Mutating an antibody Fv against an archaeal UPF0033 domain protein

This site mixes greasy and charged chemistry. Tyrosines and lysines project from a helical face, next to strands carrying hydrophobic side chains. A binder has to cover the nonpolar surface while finding partners for any charges and hydroxyls it buries. The target is a UPF0033 domain-containing protein from Candidatus Bathyarchaeota archaeon.

Target sequence: MSIKFEKIGEGHFLLEILGYTCPYPTLYTVKTLSKLSSGDLLEVVTDSRPSCETIPQTVEKKGYKVLGVTQIGKALWKMTIKI

Starting Fv: VH: QVQLEQSGAEVKKPGSSVKVSCKASGPIFRNSVTSWVRQAPGQGLEWMGRIIPYYGTTNYAQKFQGRVTFTADKSTATSYMELRSLKSEDTAVYYCARRDGAGGPNLMDVWGLGTTVTVSS VL: DIVMTQSPLSLPVIPGEPASISCRSSQSLGKNYPLSSVDWYLQKPGQSPQLLIYLDDYRHSGVPDRFSGSGSGTDFTLTISRVEAEDVGVYYCLQNNQNSPSTFGGGTKLEIK

Predicted structure:
Amino acid sequence: MSIKFEKIGEGHFLLEILGYTCPYPTLYTVKTLSKLSSGDLLEVVTDSRPSCETIPQTVEKKGYKVLGVTQIGKALWKMTIKI
Amino acid sequence: QVQLEQSGAEVKKPGSSVKVSCKASGPIFRNSVTSWVRQAPGQGLEWMGRIIPYYGTTNYAQKFQGRVTFTADKSTATSYMELRSLKSEDTAVYYCARRDGAGGPNLMDVWGLGTTVTVSS
Amino acid sequence: DIVMTQSPLSLPVIPGEPASISCRSSQSLGKNYPLSSVDWYLQKPGQSPQLLIYLDDYRHSGVPDRFSGSGSGTDFTLTISRVEAEDVGVYYCLQNNQNSPSTFGGGTKLEIK
């Protein structure tokens, strides 16, 4: 179980959430987005299958734009969110 | 619900060490964090550190770095806190705490009843 | 380690009235501390602490809705909308970080006038 946040480019960040169950990947994603600036990109990587549906739905209701949801490995999903 | 059973009260002399145990019963999650918190008489809560029992990884508050060691025995679901070079200022109730559930943040939502450690000459 | 400064130290309240407890962090818990948040605990007389609020403003299971958390950056607040007699005890904020040391505030004793 791990969680990390890192800058991977100018205005471009990674939040990796592994071994966390619902609702925590969504909660951390929303919290992280609230700390970032307009125009930033956030990539969210999680191994929580339910979160690949709930994160896009929740963040779009909050006014963020989901640019994509991609399975990047066995039980591993990446979501790209524009602030 | 996880329940935490702590070892009994201890009276120690300055310069000695103490080792407090914390046994979890009920549903056990291997990746759950055990935190150690102390409270001196009439004082507030002081976070000492945490251990992930499954991996044995630790994080200590700076004040205790070099004086405290957390260990865990996954097979018995027991965590240990050892505090060395005891001083009278280490007189306190020592709590262990864990998260009740899997796959979440390091919350302290289940607490032991505490272990009183008295350091006197 | 991040220092959390709580105020007030003592808070006498008339039952039925609101109460507010403040914590200030020594560092902003914004973009530079993205995995830090504030939790709130209550220690009732003679008891172990109990969790009230986590991730700044999420109420723990079973906690009455008269308790709420708010704040961001350096300033965080626990609010009790209508204090009841069973709310007596010492309240602690905790700067909680998943990857680095956590720190408690100094505590606020809530008592009935």

All structures and binding outcomes here are computer predictions, not measurements. Numbering is sequential along each chain, with binder residues marked VH or VL. Each mutant was built on and compared with the baseline, meaning the best design up to that point.

1. With VH G104T + VL P34I, predicted affinity fell sharply. VH G104 in CDR-H3 had grazed target M1, Y20 and Y24. VL P34 in CDR-L1 had packed on target F5 and hydrogen-bonded to target K35 through its backbone. The mutant had no reliable pose. Threonine may have crowded a spot suited to glycine, but the two effects could not be separated.

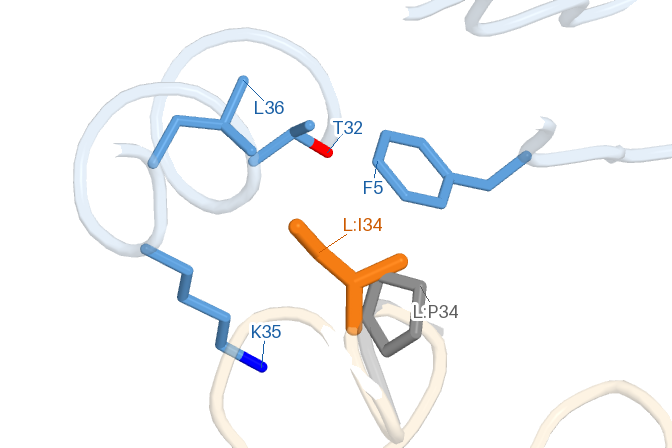
VL P34I near target F5, T32, K35 and L36, with the old side chain gray, the new one orange and target residues blue. Dashes in these pictures mark polar contacts in a single prediction; the description keeps to bonds found in a majority of the models.

2. VH N31Y + VL S36E made predicted binding much weaker. VH N31 in CDR-H1 had rested against target M1, while the backbone of VL S36 in CDR-L1 bonded to target K35. Glutamate near a lysine sounds attractive, but a backbone bond depends on loop shape, which a longer side chain could disturb. No convincing complex emerged to check this.

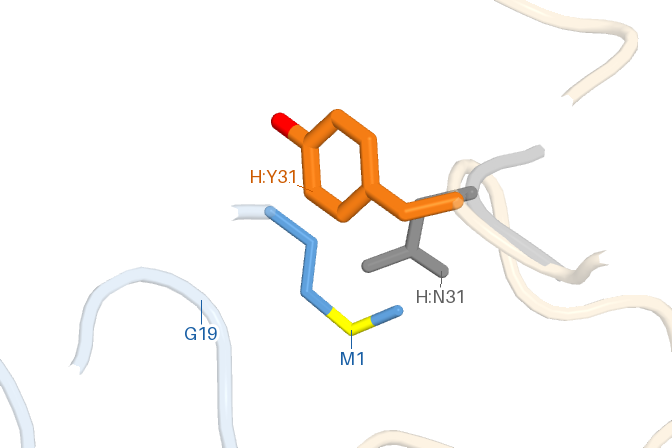
VH N31Y beside target M1 and G19, overlaid on the baseline pose.

3. For VH Y55F + VH G104L, computed binding went down steeply. VH Y55 in CDR-H2 had only brushed target M1, and the mutant could not be placed with confidence. Losing a peripheral hydroxyl seems the milder change, so I suspect leucine found too little room beside the target's tyrosines.

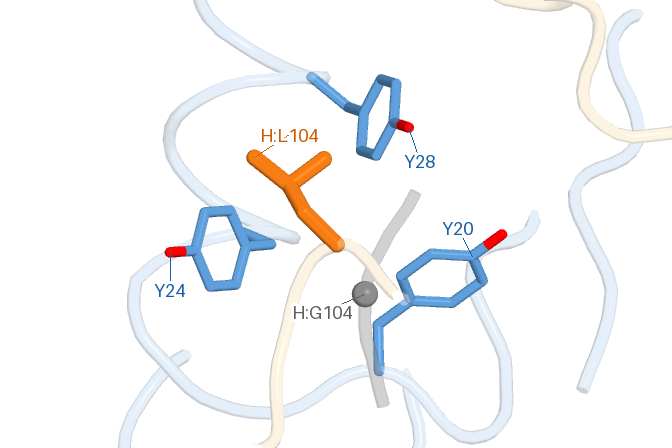
VH G104L with target Y20, Y24 and Y28.

4. Predicted affinity was far lower with VH Y55W + VH P105L. VH P105 in CDR-H3 had nestled against target Y20, Y24 and Y28, and the new binding mode was uncertain. Proline stacks well on aromatic rings and stiffens a loop, which leucine may not have reproduced. The bulkier tryptophan could also have contributed.

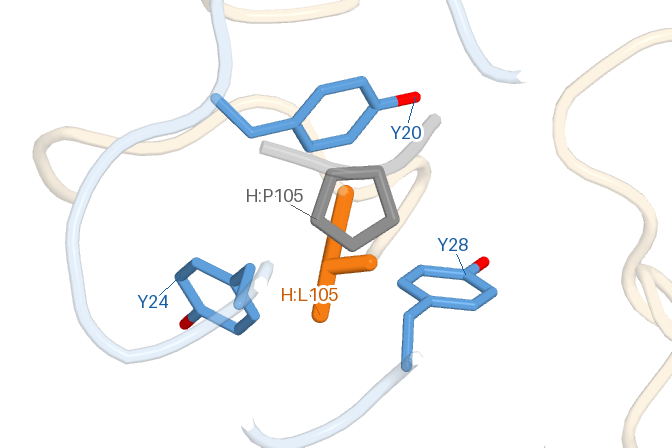
VH P105L among target Y20, Y24 and Y28.

5. VH G103D + VL P34N gave much weaker predicted binding. The backbone of VH G103 in CDR-H3 had hydrogen-bonded to target T21. Aspartate might have strained that approach, and asparagine is a poor chemical match for target F5, where the proline had packed. Without a trustworthy pose, both remain guesses.

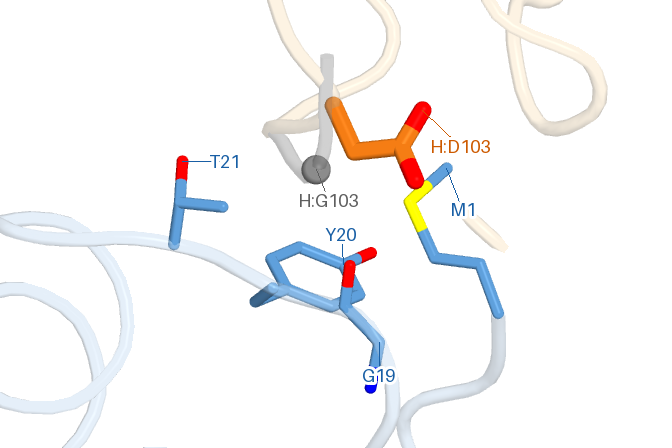
VH G103D near target M1, G19, Y20 and T21, overlaid on the baseline pose.

6. With VL Y33N + VL P34V, predicted affinity rose sharply, and this became the baseline. In CDR-L1, VL Y33 had made a backbone hydrogen bond to target K35, which the asparagine only skimmed. Valine kept the proline's backbone bond and F5 contact, and added packing on target T32 and K35. VL Y58 in CDR-L2 also gained packing on target K31. A compact hydrophobe plausibly filled this spot better, though neither mutation was tested alone. Isoleucine's similarity to valine casts further suspicion on VH G104T in mutant 1.

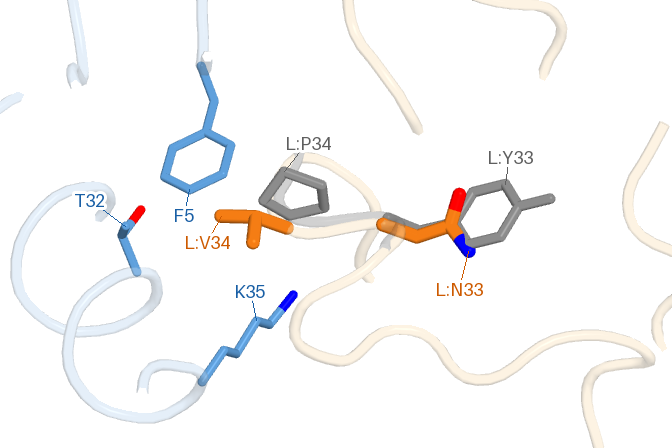
VL P34V + VL Y33N with target F5, T32 and K35.

7. Computed binding went down for VH Y55M + VL K31W. Methionine lost the faint contact with target M1. VL K31 in CDR-L1 had packed on target F13 and L36, hydrogen-bonded to S37 and formed a salt bridge with D40. Tryptophan lay against target F13 and K7 but made neither polar interaction. Lysine probably suits this spot because it offers both a greasy stem and a charged tip.

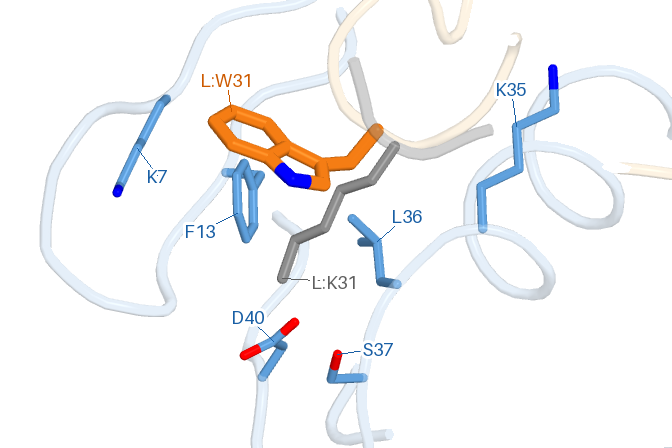
VL K31W with target K7, F13, K35, L36, S37 and D40.

8. VH T34V + VL N32D made predicted binding stronger, and both mutations were carried forward. Neither position, in CDR-H1 and CDR-L1 respectively, touched the target consistently before or after, so contacts do not explain the gain. Loop support or longer-range attraction to the target's lysines is possible.

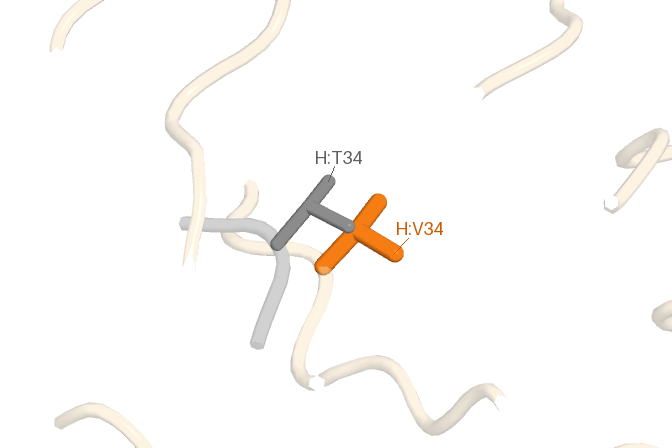
VH T34V, with no target residue close enough to draw.

9. Predicted affinity dropped a long way with VL L35E + VL Y54H. VL L35 in CDR-L1 had packed along target strand residues I3, K4 and F5, whereas glutamate hardly reached I3. At framework position VL 54, histidine turned a glancing contact into packing and a hydrogen bond with target Y24. Nearby contacts shifted too: VH R99 lost its bond to target Y24, VH P105 traded target Y28 for Y20, and VL K31 lost its bond to target S37. Putting charge on a hydrophobic patch was the likeliest cost.

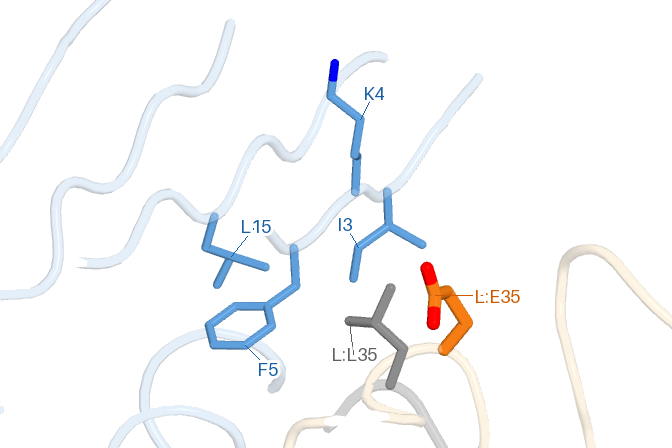
VL L35E against target I3, K4, F5 and L15.

10. VL D57E + VL N99H left predicted affinity essentially unchanged, so the baseline stayed. Glutamate in CDR-L2 preserved the salt bridge to target K31, and histidine in CDR-L3 preserved the hydrogen bond to the backbone of target I3. VL Y54 gained packing on target Y24, while VL Y58 lost it on target K31. Each replacement apparently did its predecessor's job.

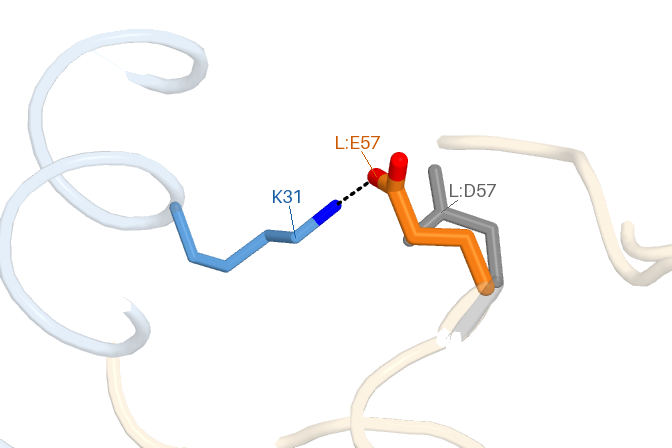
VL D57E next to target K31.

11. With VL S36Y + VL Y54R, computed binding went far down. Serine's backbone had bonded to target K35, and VL Y54 had lightly touched target Y24 and L27. The mutant's placement was unresolved. As in mutant 2, a larger residue at VL 36 may have distorted the loop, though arginine also brought positive charge toward a lysine-bearing helix.

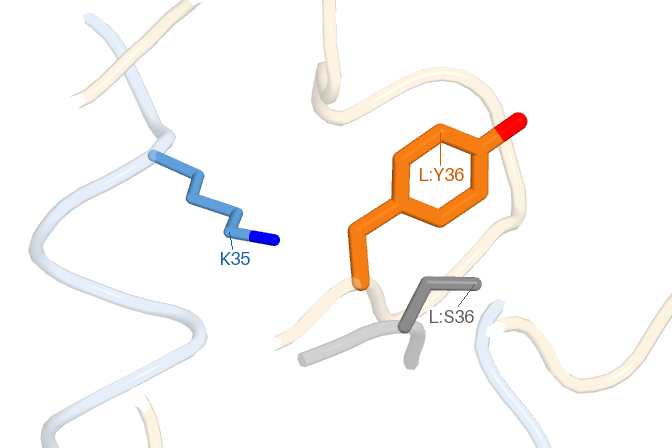
VL S36Y beside target K35.

12. Predicted binding was much weaker for VL L55Q + VL Q98Y. VL L55 in CDR-L2 had covered target L27 and Y28. VL Q98 in CDR-L3 had packed on target I3 and hydrogen-bonded to Y28. No dependable pose remained, perhaps because one mutation made a greasy contact polar and the other replaced a flexible amide with a bulky ring.

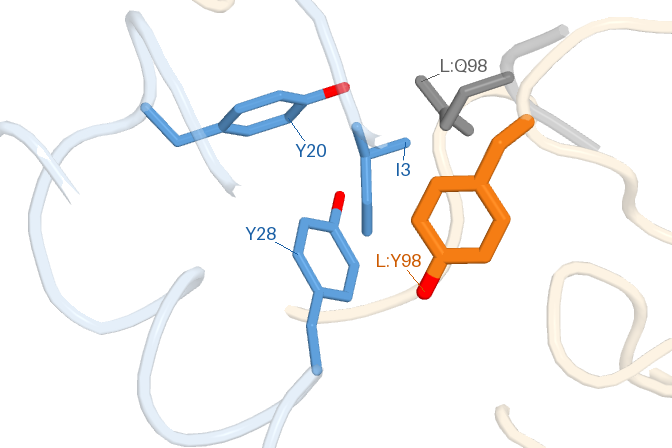
VL Q98Y with target I3, Y20 and Y28.

13. VL V34W + VL D56W lowered predicted affinity greatly. Valine had fitted among target F5, T32 and K35, and VL D56 in CDR-L2 had formed a salt bridge with target K31. The new arrangement was uncertain, but tryptophan was probably too large for the first spot and could not supply the charge at the second.

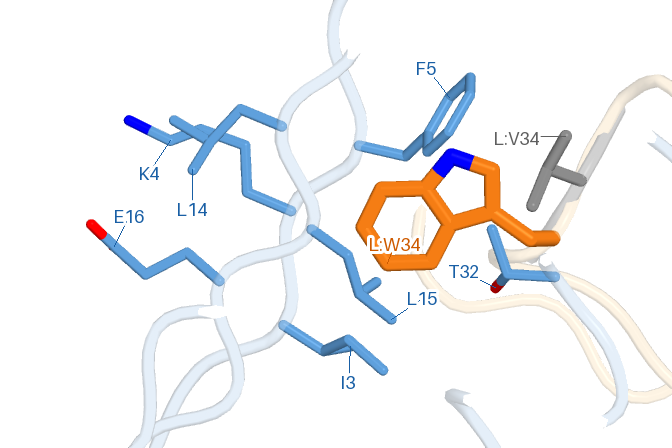
VL V34W overlaid on the baseline pose, with target I3, K4, F5, L15 and T32 among its neighbors.

14. Computed binding went down heavily with VL L35D + VL D56T. These replaced the leucine on the target's strand and an acidic partner of target K31, and no credible complex was found. The result fitted the chemical mismatches suspected in mutants 9 and 13 without isolating either.

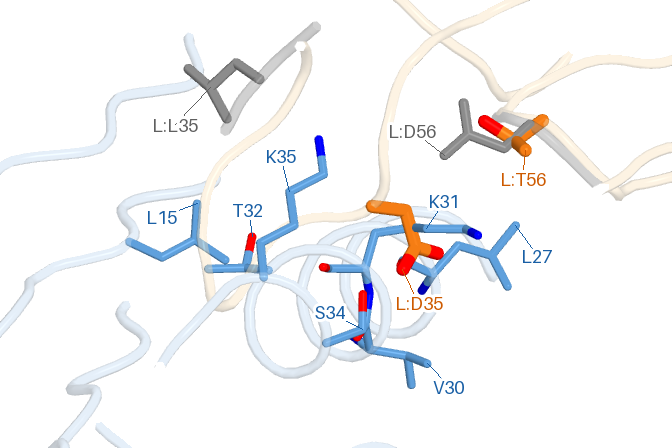
VL L35D + VL D56T overlaid on the baseline pose, near target L15, L27, K31, T32 and K35.

15. For VH P105W + VL K31D, predicted affinity was far lower. Proline had sat against target Y24 and Y28, and lysine had paired with target D40. The pose was too doubtful to read, but tryptophan may have crowded the tyrosines, and aspartate would be expected to repel D40.

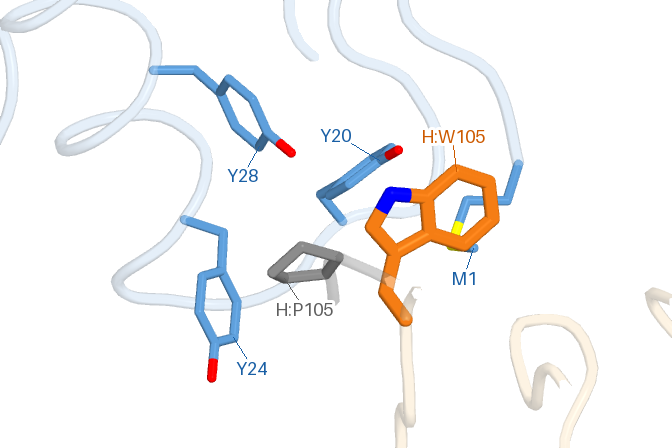
VH P105W overlaid on the baseline pose, with target M1, Y20, Y24 and Y28.

The best design was mutant 8, carrying VH T34V + VL N32D + VL Y33N + VL P34V. It had a confidently modelled interface and much stronger predicted binding than the starting Fv.

Final Fv: VH: QVQLEQSGAEVKKPGSSVKVSCKASGPIFRNSVVSWVRQAPGQGLEWMGRIIPYYGTTNYAQKFQGRVTFTADKSTATSYMELRSLKSEDTAVYYCARRDGAGGPNLMDVWGLGTTVTVSS VL: DIVMTQSPLSLPVIPGEPASISCRSSQSLGKDNVLSSVDWYLQKPGQSPQLLIYLDDYRHSGVPDRFSGSGSGTDFTLTISRVEAEDVGVYYCLQNNQNSPSTFGGGTKLEIK

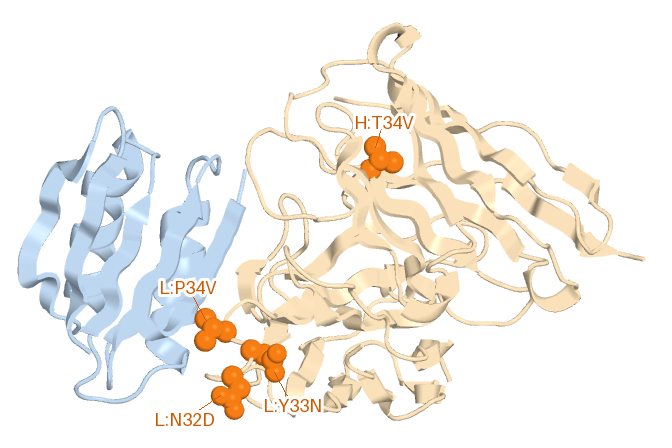
The final complex, with the target pale blue, the binder pale orange and side chains that differ from the start as orange spheres.

Since mutations came in pairs, advice on single positions is inference. Along the target's strand, the predictions favor modest hydrophobes: valine at VL 34 against F5, and leucine at VL 35 against I3, K4 and F5. They favor CDR-L1 backbone bonds to target K35, with serine kept at VL 36, and lysine at VL 31 for target F13, S37 and D40.

On the helical face, they favor acids at VL 56 and 57 for target K31, with either aspartate or glutamate at 57. Leucine at VL 55 covers target L27 and Y28, and glutamine at VL 98 bonds to Y28. In CDR-H3, they favor glycines at VH 103 and 104 near the target's T21 loop, and proline at VH 105 against its tyrosines. Avoid acids at VL 35, charge reversal opposite target D40, and bulky residues in the close-fitting parts of CDR-H3 and CDR-L1.